Target: UV-B-induced protein At3g17800, chloroplastic, from Arabidopsis thaliana.

Target sequence: ASSASNDASSGSSPKPIAPLQLQSPAGQFLSQILVSHPHLVPAAVEQQLEQLQTDRDSQGQNKDSASVPGTDIVLYRRIAELKENERRRTLEEILYALVVQKFMEANVSLVPSVSPSSDPSGRVDTWPTKVEKLERLHSPEMYEMIHNHLALILGSRMGDLNSVAQISKLRVGQVYAASVMYGYFLKRVDQRFQLEKTMKILPGGSDESKTSVEQAEGTATYQAAVSSHPEVGAFAGGVSAKGFGSEIKPSRLRSYVMSFDAETLQRYATIRSREAVGIIEKHTEALFGKPEIVITPEGTVDSSKDEQIKISFGGMKRLVLEAVTFGSFLWDVESHVDARYHFVLN

Starting nanobody, numbered sequentially along the chain: EVQLVESGGGLVKPGGSLRLSCAASGFDFSDYAAAWFRQAPGKEREFVSGISSGGSTTYADSVKGRFTISRDNAKNSLYLQMNSLRAEDTAVYYCAAYKLGYLSTYDHWGQGTLVTVSS

A model of the two together, with the target as the first chain:
């Protein structure tokens, strides 16, 4: 009722609660519940997970019967593949519905799409730039790392959020996806850190966090982990060797991460399930669209036809904070679902 | 399972014609750009022709005017019509599909089909 006087409906249909439209029968059911009775989503998900477990147990029985002589093994294998693909899609959409529900509980609206609006400036960022709700969803130690991530992306323009950039929509989407992965990583590490902090078993110096030697080694390891996603620095035009690197503040969680060996760091930086990776791609694609590509005569991928957009640095900050929060929620949701269904690589 | 399977290769005389097919399965082919590459014995693999998801085509200079790439998204298939074949067209022909995602570039390759042009 409160938005009817604004006549926003003349320019749009009812706003979707999230950019990705769910396609599976379970996903469509959960979407209806998200709109009508969001408090019932956890119970509905429980029911869907029980159905998936039952279907998987039935599939095991059918696999045994495929060894009967005269059976078309190619046909049975194809049917099993179709059922497995449908199960994976259903799990992806369950994860997504639960993440959307977490945003609703936090009273934070997801950006529904990144597209030009009726705004005379041509900017895509019509969403509010107030981010206090998003910032308060994270532990203080996790937020220290998030702040440094924002500094890496926005650079010197952290203090001038009204500035507007014209930049590739593809690049913004890549920064968004990388930020989702980073949020997932941060939440995973932060949970371990908070447990060890409470139990007083943190590695030496991590609770105190601010030695120059640990900073130097930690910066190199941190850069290696972040460098697997070079899009993180692309928006700021790269990191100035003299100015930008010195603005990265030490943090207790960074010191803790720097105590990891390379194998542990790689494991924590890897998304555990194919379903979670899939939903990051699909969510980002729904938000930013599919990039158009051409194969060059040299056989390489050319994305030069990609759309350019105008976005303020405040709008960019809001997107990045949303992305990190999405990744954080995805870790929690994936862990919850895995405990009940065991669908990920354990 | 993701697969690209080429067919239609064989032996043909110079000046002849051949039509290659590539069948895609296990992914949504309509989202992908697709291409044909070839590799002659002792040579590096080279681009032959490409087609975007929207149907825009690109050809290597050596085949322009003689080869035609097309796709049928309803059948998840890619085609290469090869006319006026020459001995230098002898190679293994590969089908490839490419998609640019936000986390990664995704590509798939076939096993290849042999085309021999000789008298």
């Amino acid at each position: 009722a409160s938005s009817a006087s604004n006549d926003a409906s003349s320019g749009s249909s009812p706003k979707p609660i999230a950019p990705l439209q769910l396609q599976s029968p379970a996903g469509q059911f959960l979407s209806q519940i998200l709109v009508s009775h969001p408090h019932l989503v956890p119970a509905a998900v429980e029911q869907q997970l029980e159905q998936l477990q039952t279907d998987r147990d039935s599939q095991g029985q059918n696999k045994d019967s495929a060894s009967v002589p005269g059976t078309d093994i190619v046909l049975y294998r194809r049917i099993a593949e179709l059922k497995e693909n449908e199960r994976r899609r259903t799990l992806e959409e369950i994860l997504y519905a639960l993440v959307v529900q977490k945003f609703m509980e936090a009273n934070v609206s997801l950006v529904p799409s990144v597209s030009p609006s009726s705004d005379p400036s041509g900017r895509v960022d019509t969403w509010p730039t107030k981010v206090e709700k998003l910032e308060r969803l994270h532990s203080p130690e996790m937020y220290e790392m998030i702040h440094n991530h924002l500094a890496l992306i926005l650079g010197s323009r952290m203090g001038d959020l009204n500035s507007v950039a014209q930049i590739s929509k593809l690049r913004v989407g890549q920064v968004y996806a990388a930020s989702v992965m980073y949020g997932y990583f941060l939440k995973r590490v932060d949970q371990r850190f908070q447990l060890e902090k409470t139990m007083k078993i943190l590695p030496g110096g991590s609770d105190e966090s601010k030695t120059s030697v640990e900073q130097a080694e930690g910066t190199a390891t941190y850069q290696a982990a972040v460098s697997s996603h070079p899009e993180v620095g692309a928006f700021a035009g790269g990191v100035s060797a003299k100015g930008f690197g010195s603005e990265i503040k030490p943090s207790r969680l960074r010191s803790y991460v720097m105590s990891f060996d390379a194998e542990t760091l790689q494991r924590y930086a890897t998304i555990r399930s194919r379903e979670a990776v899939g939903i990051i791609e699909k969510h980002t694609e729904a938000l930013f669209g599919k990039p158009e590509i051409v194969i060059t005569p040299e056989g390489t991928v050319d994305s030069s036809k990609d759309e350019q957009i105008k976005i303020s640095f405040g709008g960019m900050k809001r997107l990045v904070l949303e992305a990190v929060t999405f990744g954080s929620f995805l870790w929690d949701v994936e862990s919850h679902v895995d405990a009940r269904y065991h669908f990920v690589l354990n | 399972e993701v697969q690209l399977v080429e067919s239609g290769g064989g032996l043909v005389k110079p000046g002849g014609s051949l039509r290659l097919s590539c069948a895609a399965s296990g992914f949504d082919f309509s989202d992908y750009a697709a291409a044909w590459f070839r590799q002659a014995p002792g040579k590096e693999r080279e681009f032959v022709s490409g087609i975007s998801s929207g149907g825009s085509t690109t050809y290597a200079d050596s085949v322009k005017g003689r080869f035609t790439i097309s796709r049928d998204n309803a059948k998840n298939s890619l085609y290469l019509q090869m006319n006026s074949l020459r001995a230098e067209d002898t190679a293994v022909y590969y089908c490839a599909a490419y998609k640019l995602g936000y986390l990664s570039t995704y590509d798939h390759w076939g096993q290849g089909t042999l085309v021999t042009v000789s008298s």

All structures and binding changes come from a model's prediction of each variant's interface, not from measurement.

## Variant 1

The binder substitutions D28T (CDR1), G50A (CDR2) and H108S (CDR3) leave the modelled interaction about as strong as before. The added methyl group of A50 reaches target I295, and binder Y102 gains a hydrogen bond to the backbone of target F288, without evident benefit. Positions 28 and 108 make no lasting contact in either form. The starting design remains the parent sequence.

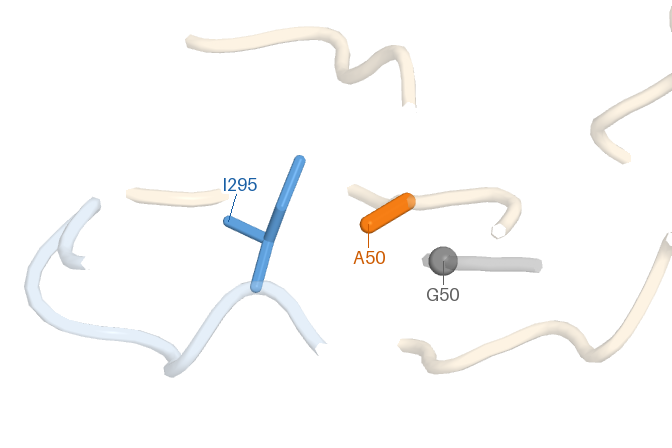
G50A beside target I295, with the old side chain gray, the new one orange and target residues blue. The close-ups each come from a single predicted structure, whose polar contacts are dashed; the text goes by what most predictions agree on, which may be fewer bonds.

## Variant 2

With Y98M and Y102N in CDR3, the nanobody is far less likely to bind, by the model, and the parent sequence stays. In the parent, Y98 lies against target I295 and V301, while Y102 fits among target L170, G173, Q174, T284, E285, F288 and P291. A small, polar asparagine probably cannot replace that ring. However, the model cannot place this variant reliably, and neither substitution is tested alone.

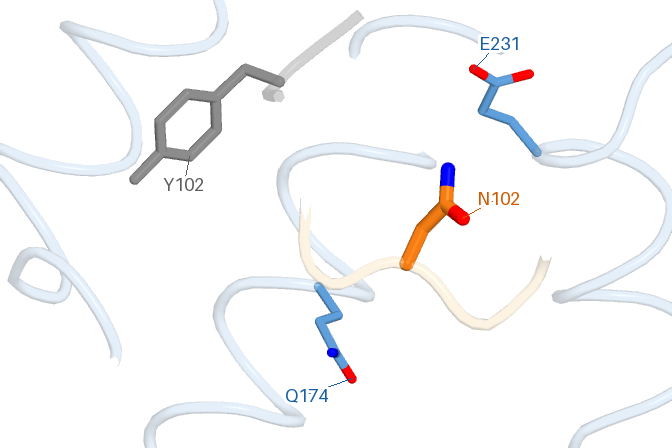
Y102N with target Q174 and E231, the old binder superimposed on the new pose.

## Variant 3

G26E and A35R, both in CDR1, make the modelled interaction stronger, and this variant becomes the parent sequence. R35 keeps alanine's contact with target I295 and adds a hydrogen bond to the backbone of target G299, which binder F37 no longer touches. E26 only grazes target N85, R88 and R274. Arginine, with its aliphatic stem and hydrogen-bonding tip, is the likelier contributor, although its effect is not isolated.

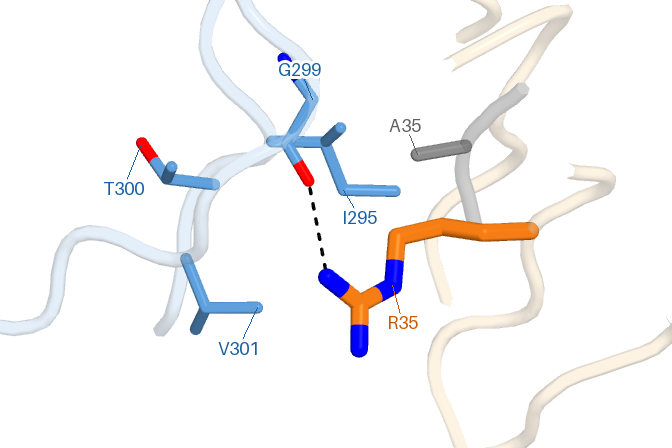
A35R with target I295, G299, T300 and V301.

## Variant 4

Combining E26G and D28T in CDR1 with L103M in CDR3 makes no appreciable difference to predicted binding, so none is kept. Like leucine, M103 contacts target M181, I280 and E281, but it trades target A177 for V277. This largely nonpolar helical surface appears to accept either side chain. Position 26 loses its faint contacts, and position 28 still has none that persist.

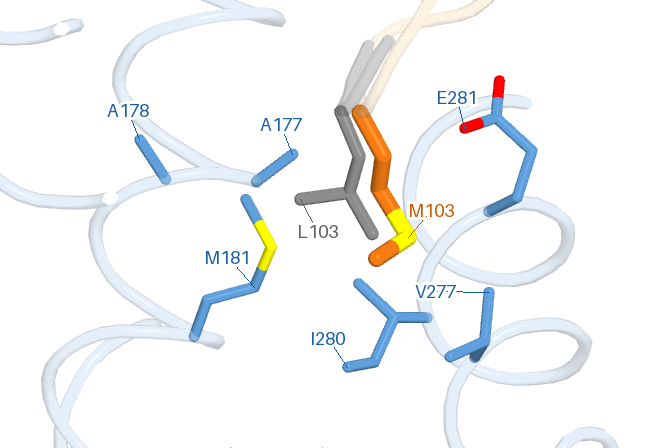
L103M among target A177, A178, M181, V277, I280 and E281.

## Variant 5

E26Q in CDR1, with Y98K and L103A in CDR3, leaves the modelled interaction essentially unchanged, and the parent sequence stands. Q26 forms hydrogen bonds with target N85, R88 and R274, while K98 keeps target V301 but loses I293. A103 retains only its contact with target M181 and its backbone hydrogen bond to target E281. Gains in CDR1 may offset the lost packing, or these positions may simply be tolerant.

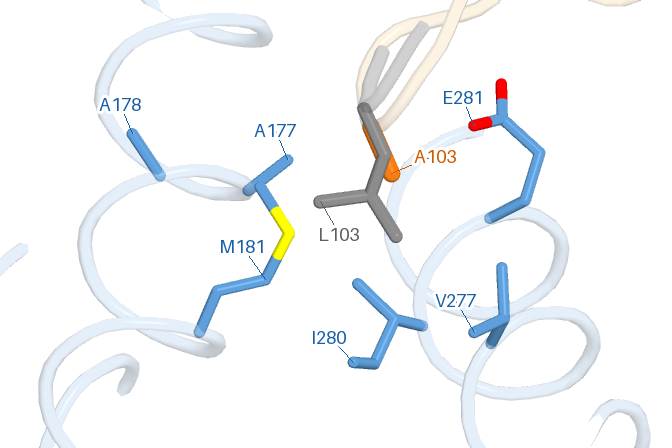
L103A among target A177, A178, M181, V277, I280 and E281.

## Variant 6

With E26G and D28T (CDR1), S52T (CDR2), and K99R and L100I (CDR3), the modelled interaction gets slightly stronger, and all five are carried forward. T52 rests against target I295, which serine only brushed. R99 forms salt bridges with target E281 and E285, where lysine reached only E285. These gains plausibly outweigh the loss of target L170 by the beta-branched I100. G26 and T28 make little or no contact.

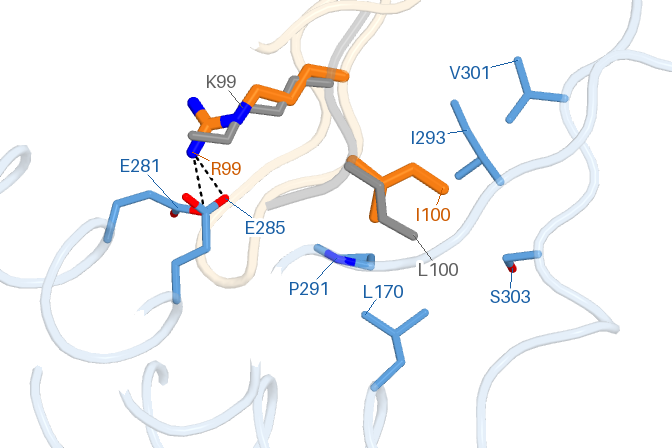
L100I and K99R with target L170, E281, E285, P291 and I293.

## Variant 7

G50W in CDR2 and Y106T in CDR3 make the modelled interaction far weaker and are discarded. W50 covers target I295, G299 and V301 and hydrogen bonds to the G299 backbone. Meanwhile, binder R35 loses that bond, and both R35 and framework F47 lose target I295, suggesting that the bulky indole displaces better-placed neighbours. T106 also gives up tyrosine's light contact with target E281, which may add to the loss.

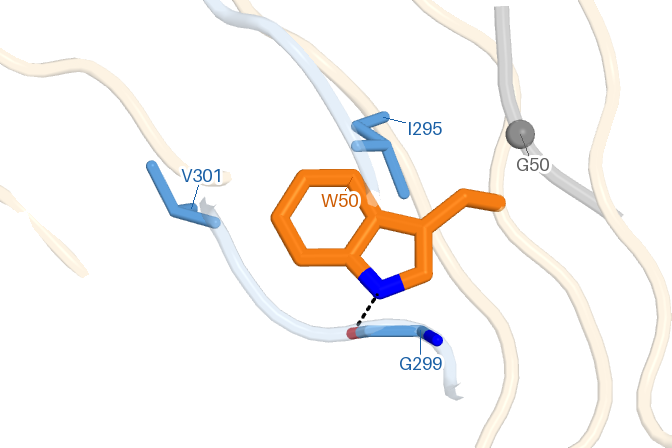
G50W with target I295, G299 and V301.

## Variant 8

The CDR3 substitutions A97T, I100L and T105Y give a nanobody about as likely to bind as the parent sequence, by the model, and are not retained. L100 recovers target L170, Y105 reaches target S228, and T97 has no stable target partner. Binder R99, however, loses its salt bridges to target E281 and E285, so added packing and lost charge pairing may cancel.

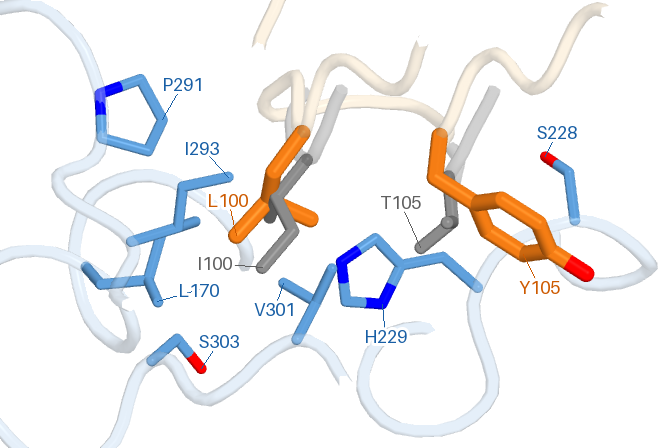
I100L and T105Y with target L170, S228, H229, P291 and I293.

## Variant 9

After Y102I and L103R in CDR3, the modelled interaction is much weaker, and the parent sequence stays. I102 touches target A177, E281 and T284 but loses most of tyrosine's packing and its hydrogen bond to the target G289 backbone. R103 brings a charge against the nonpolar target residues M181 and V277. Either could be costly, though a large drop also accompanies the replacement of Y102 in variant 2.

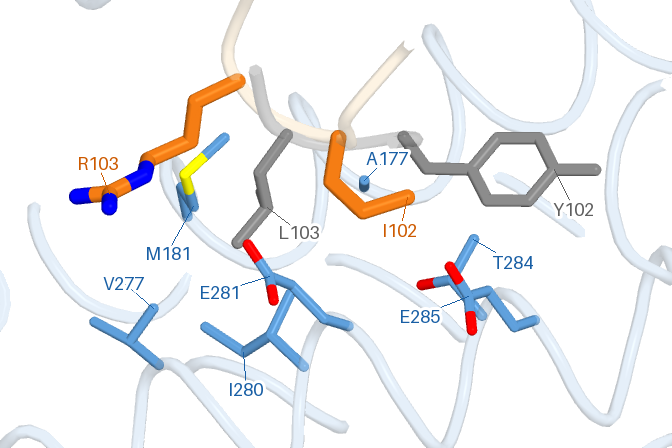
Y102I and L103R with target A177, M181, V277, E281 and T284.

## Variant 10

Pairing I100L with T105E in CDR3 slightly strengthens the modelled interaction, giving a new parent sequence. Leucine adds target L170 to its contacts with P291 and I293, and binder Y98 regains target I293. The same packing appears in variant 8, but here binder R99 keeps its salt bridges, which may explain the difference. E105 has no consistent contact to account for any effect of its own.

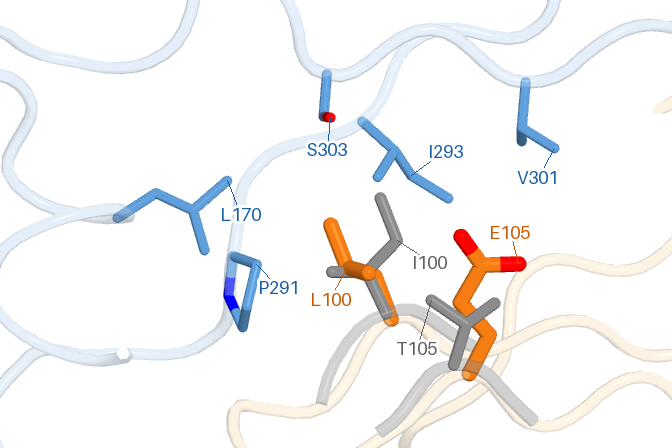
I100L and T105E, with target L170, P291, I293, V301 and S303.

## Variant 11

A33T in CDR1 and the reversion E105T in CDR3 make binding less likely, by the model, and neither is kept. T33 presses on target I295, which alanine only skimmed, while binder R35 loses I295 and binder F47 loses target P297. A larger residue at 33 may crowd its neighbours. Position 105 remains without lasting contact, but an effect of removing its charge cannot be excluded.

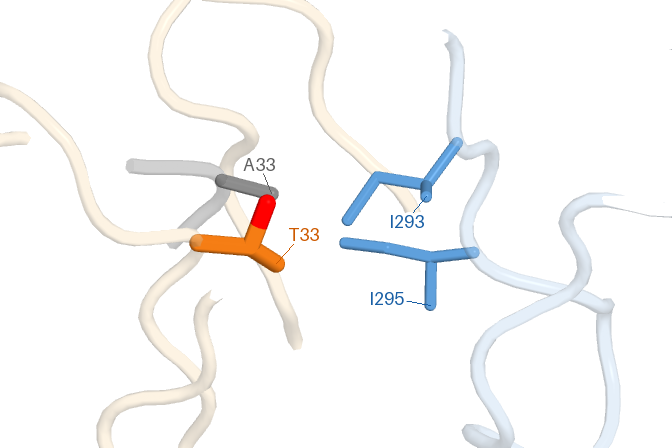
A33T beside target I293 and I295.

## Variant 12

With A97T, G101T and S104R in CDR3, the nanobody is slightly more likely to bind, by the model, and becomes the parent sequence. T101 lies against target E281 and hydrogen bonds to it, where glycine made only marginal contact. This may compensate for the backbone hydrogen bonds that binder Y102 and L103 lose to E281. R104 brushes target V277 and E281, possibly adding some charge attraction, while T97 does not engage the target.

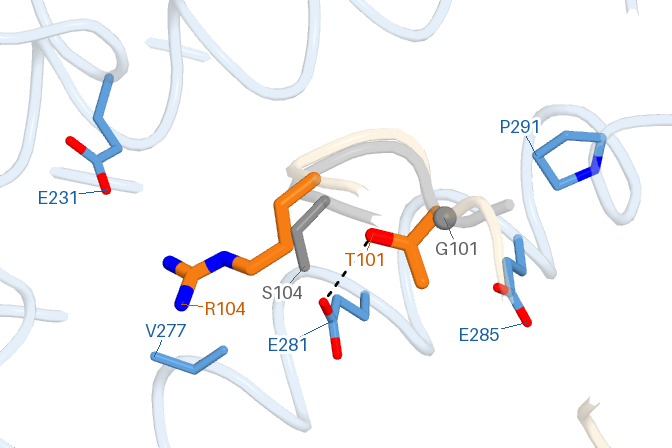
G101T and S104R with target E231, V277, E281, E285 and P291.

## Variant 13

E105D and D107E in CDR3 leave predicted binding much as it was, and the parent sequence is retained. Both substitutions preserve a negative charge and alter side-chain length by one methylene group. Neither position holds a target contact before or after, consistent with the neutral result.

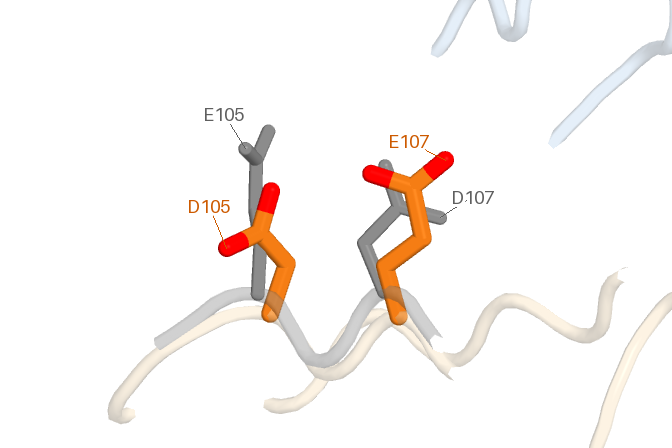
E105D and D107E, with no target residue near enough to draw.

## Variant 14

When R35M in CDR1 joins Y98M and R104W in CDR3, the modelled interaction gets weaker, and the variant is set aside. M35 still touches target I295 but cannot donate arginine's hydrogen bond to target G299. M98 loses target I293, binder L100 loses target L170, and binder R99 switches from target E285 to E281. W104 gains packing against target H229 and V277 and a hydrogen bond to H229, apparently too little to compensate.

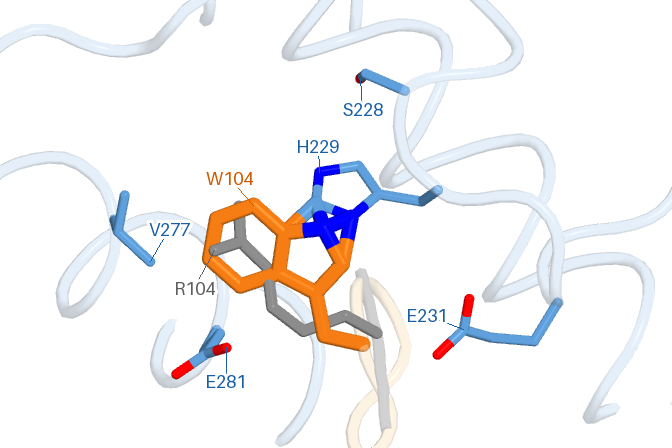
R104W with target S228, H229, E231, V277 and E281.

## Variant 15

The single CDR3 substitution T101Y has little effect on the modelled interaction and is not adopted. Tyrosine lies against target E281 and E285 but lacks threonine's hydrogen bond to E281, so broader packing may replace the polar contact. Elsewhere, binder E1 gains a salt bridge with target R77 but nears the like-charged target E81, and binder R99 approaches target K290.

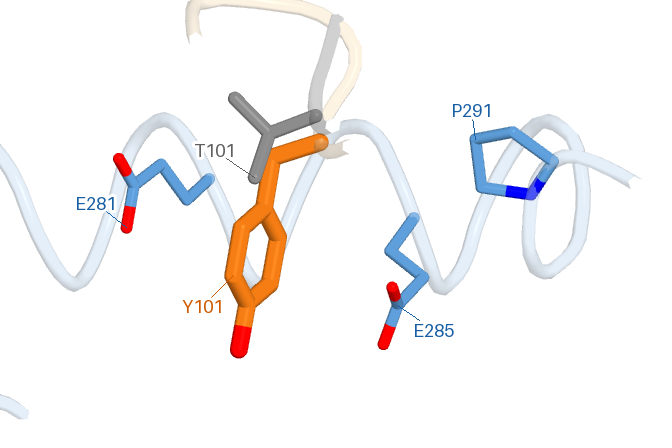
T101Y with target E281, E285 and P291.

## Variant 16

With S53M in CDR2 and D107E in CDR3, the predicted likelihood of binding holds steady, and the parent sequence stays. Methionine reaches target I293, which serine did not engage, while position 107 remains without a partner. Binder Y98 and L100 already contact I293, so further packing there may add little.

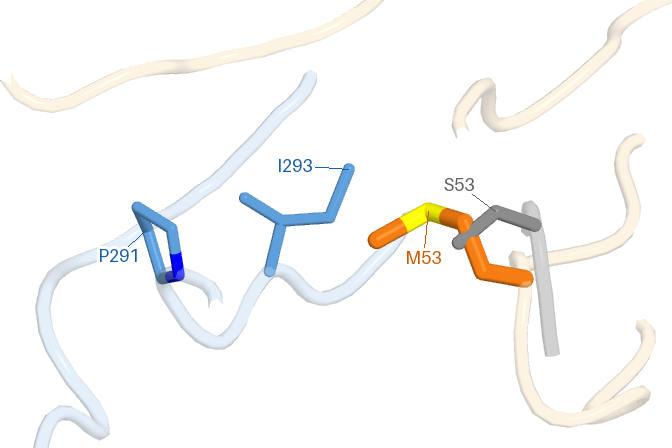
S53M beside target P291 and I293.

## What the predictions favor

The best design is variant 12, whose interface is confidently predicted and whose modelled interaction is far stronger than that of the starting nanobody. It carries D28T, A35R, S52T, A97T, K99R, G101T, S104R and T105E.

Final sequence: EVQLVESGGGLVKPGGSLRLSCAASGFTFSDYAARWFRQAPGKEREFVSGITSGGSTTYADSVKGRFTISRDNAKNSLYLQMNSLRAEDTAVYYCATYRLTYLREYDHWGQGTLVTVSS

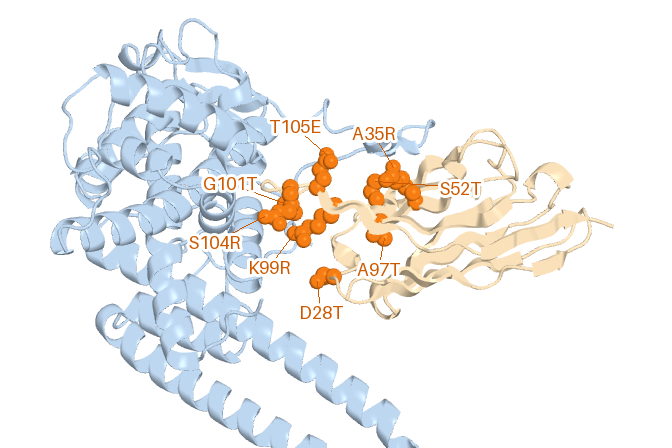
The final complex, with the target pale blue, the binder pale orange and side chains that differ from the start as orange spheres.

Against the target's helices and adjoining loop, the predictions favor a CDR3 built around tyrosine at 102, which combines broad ring packing with a hydrogen bond to the target G289 backbone. Leucine at 100 spans target L170, P291 and I293, and a nonpolar residue at 103 suits the surface around target M181. The acidic target residues E281 and E285 are met by arginine at 99 and the hydroxyl groups of T101 and Y106, while binder D31 pairs with target K290.

Along the target strands around I295 and V301, the favored arrangement is shared packing by binder F47, T52, T58 and Y98, with arginine at 35 reaching the target G299 backbone. Small residues at 33 and 50 appear to leave room for it.

The predictions argue against replacing Y102, placing a charge at 103, crowding positions 33 or 50, or removing the hydrogen-bond donor at 35, although each inference rests on combined substitutions. Extra peripheral contacts from positions 53, 104 or 105 bring no clear predicted gain, so the model favors additions that leave the central packing intact.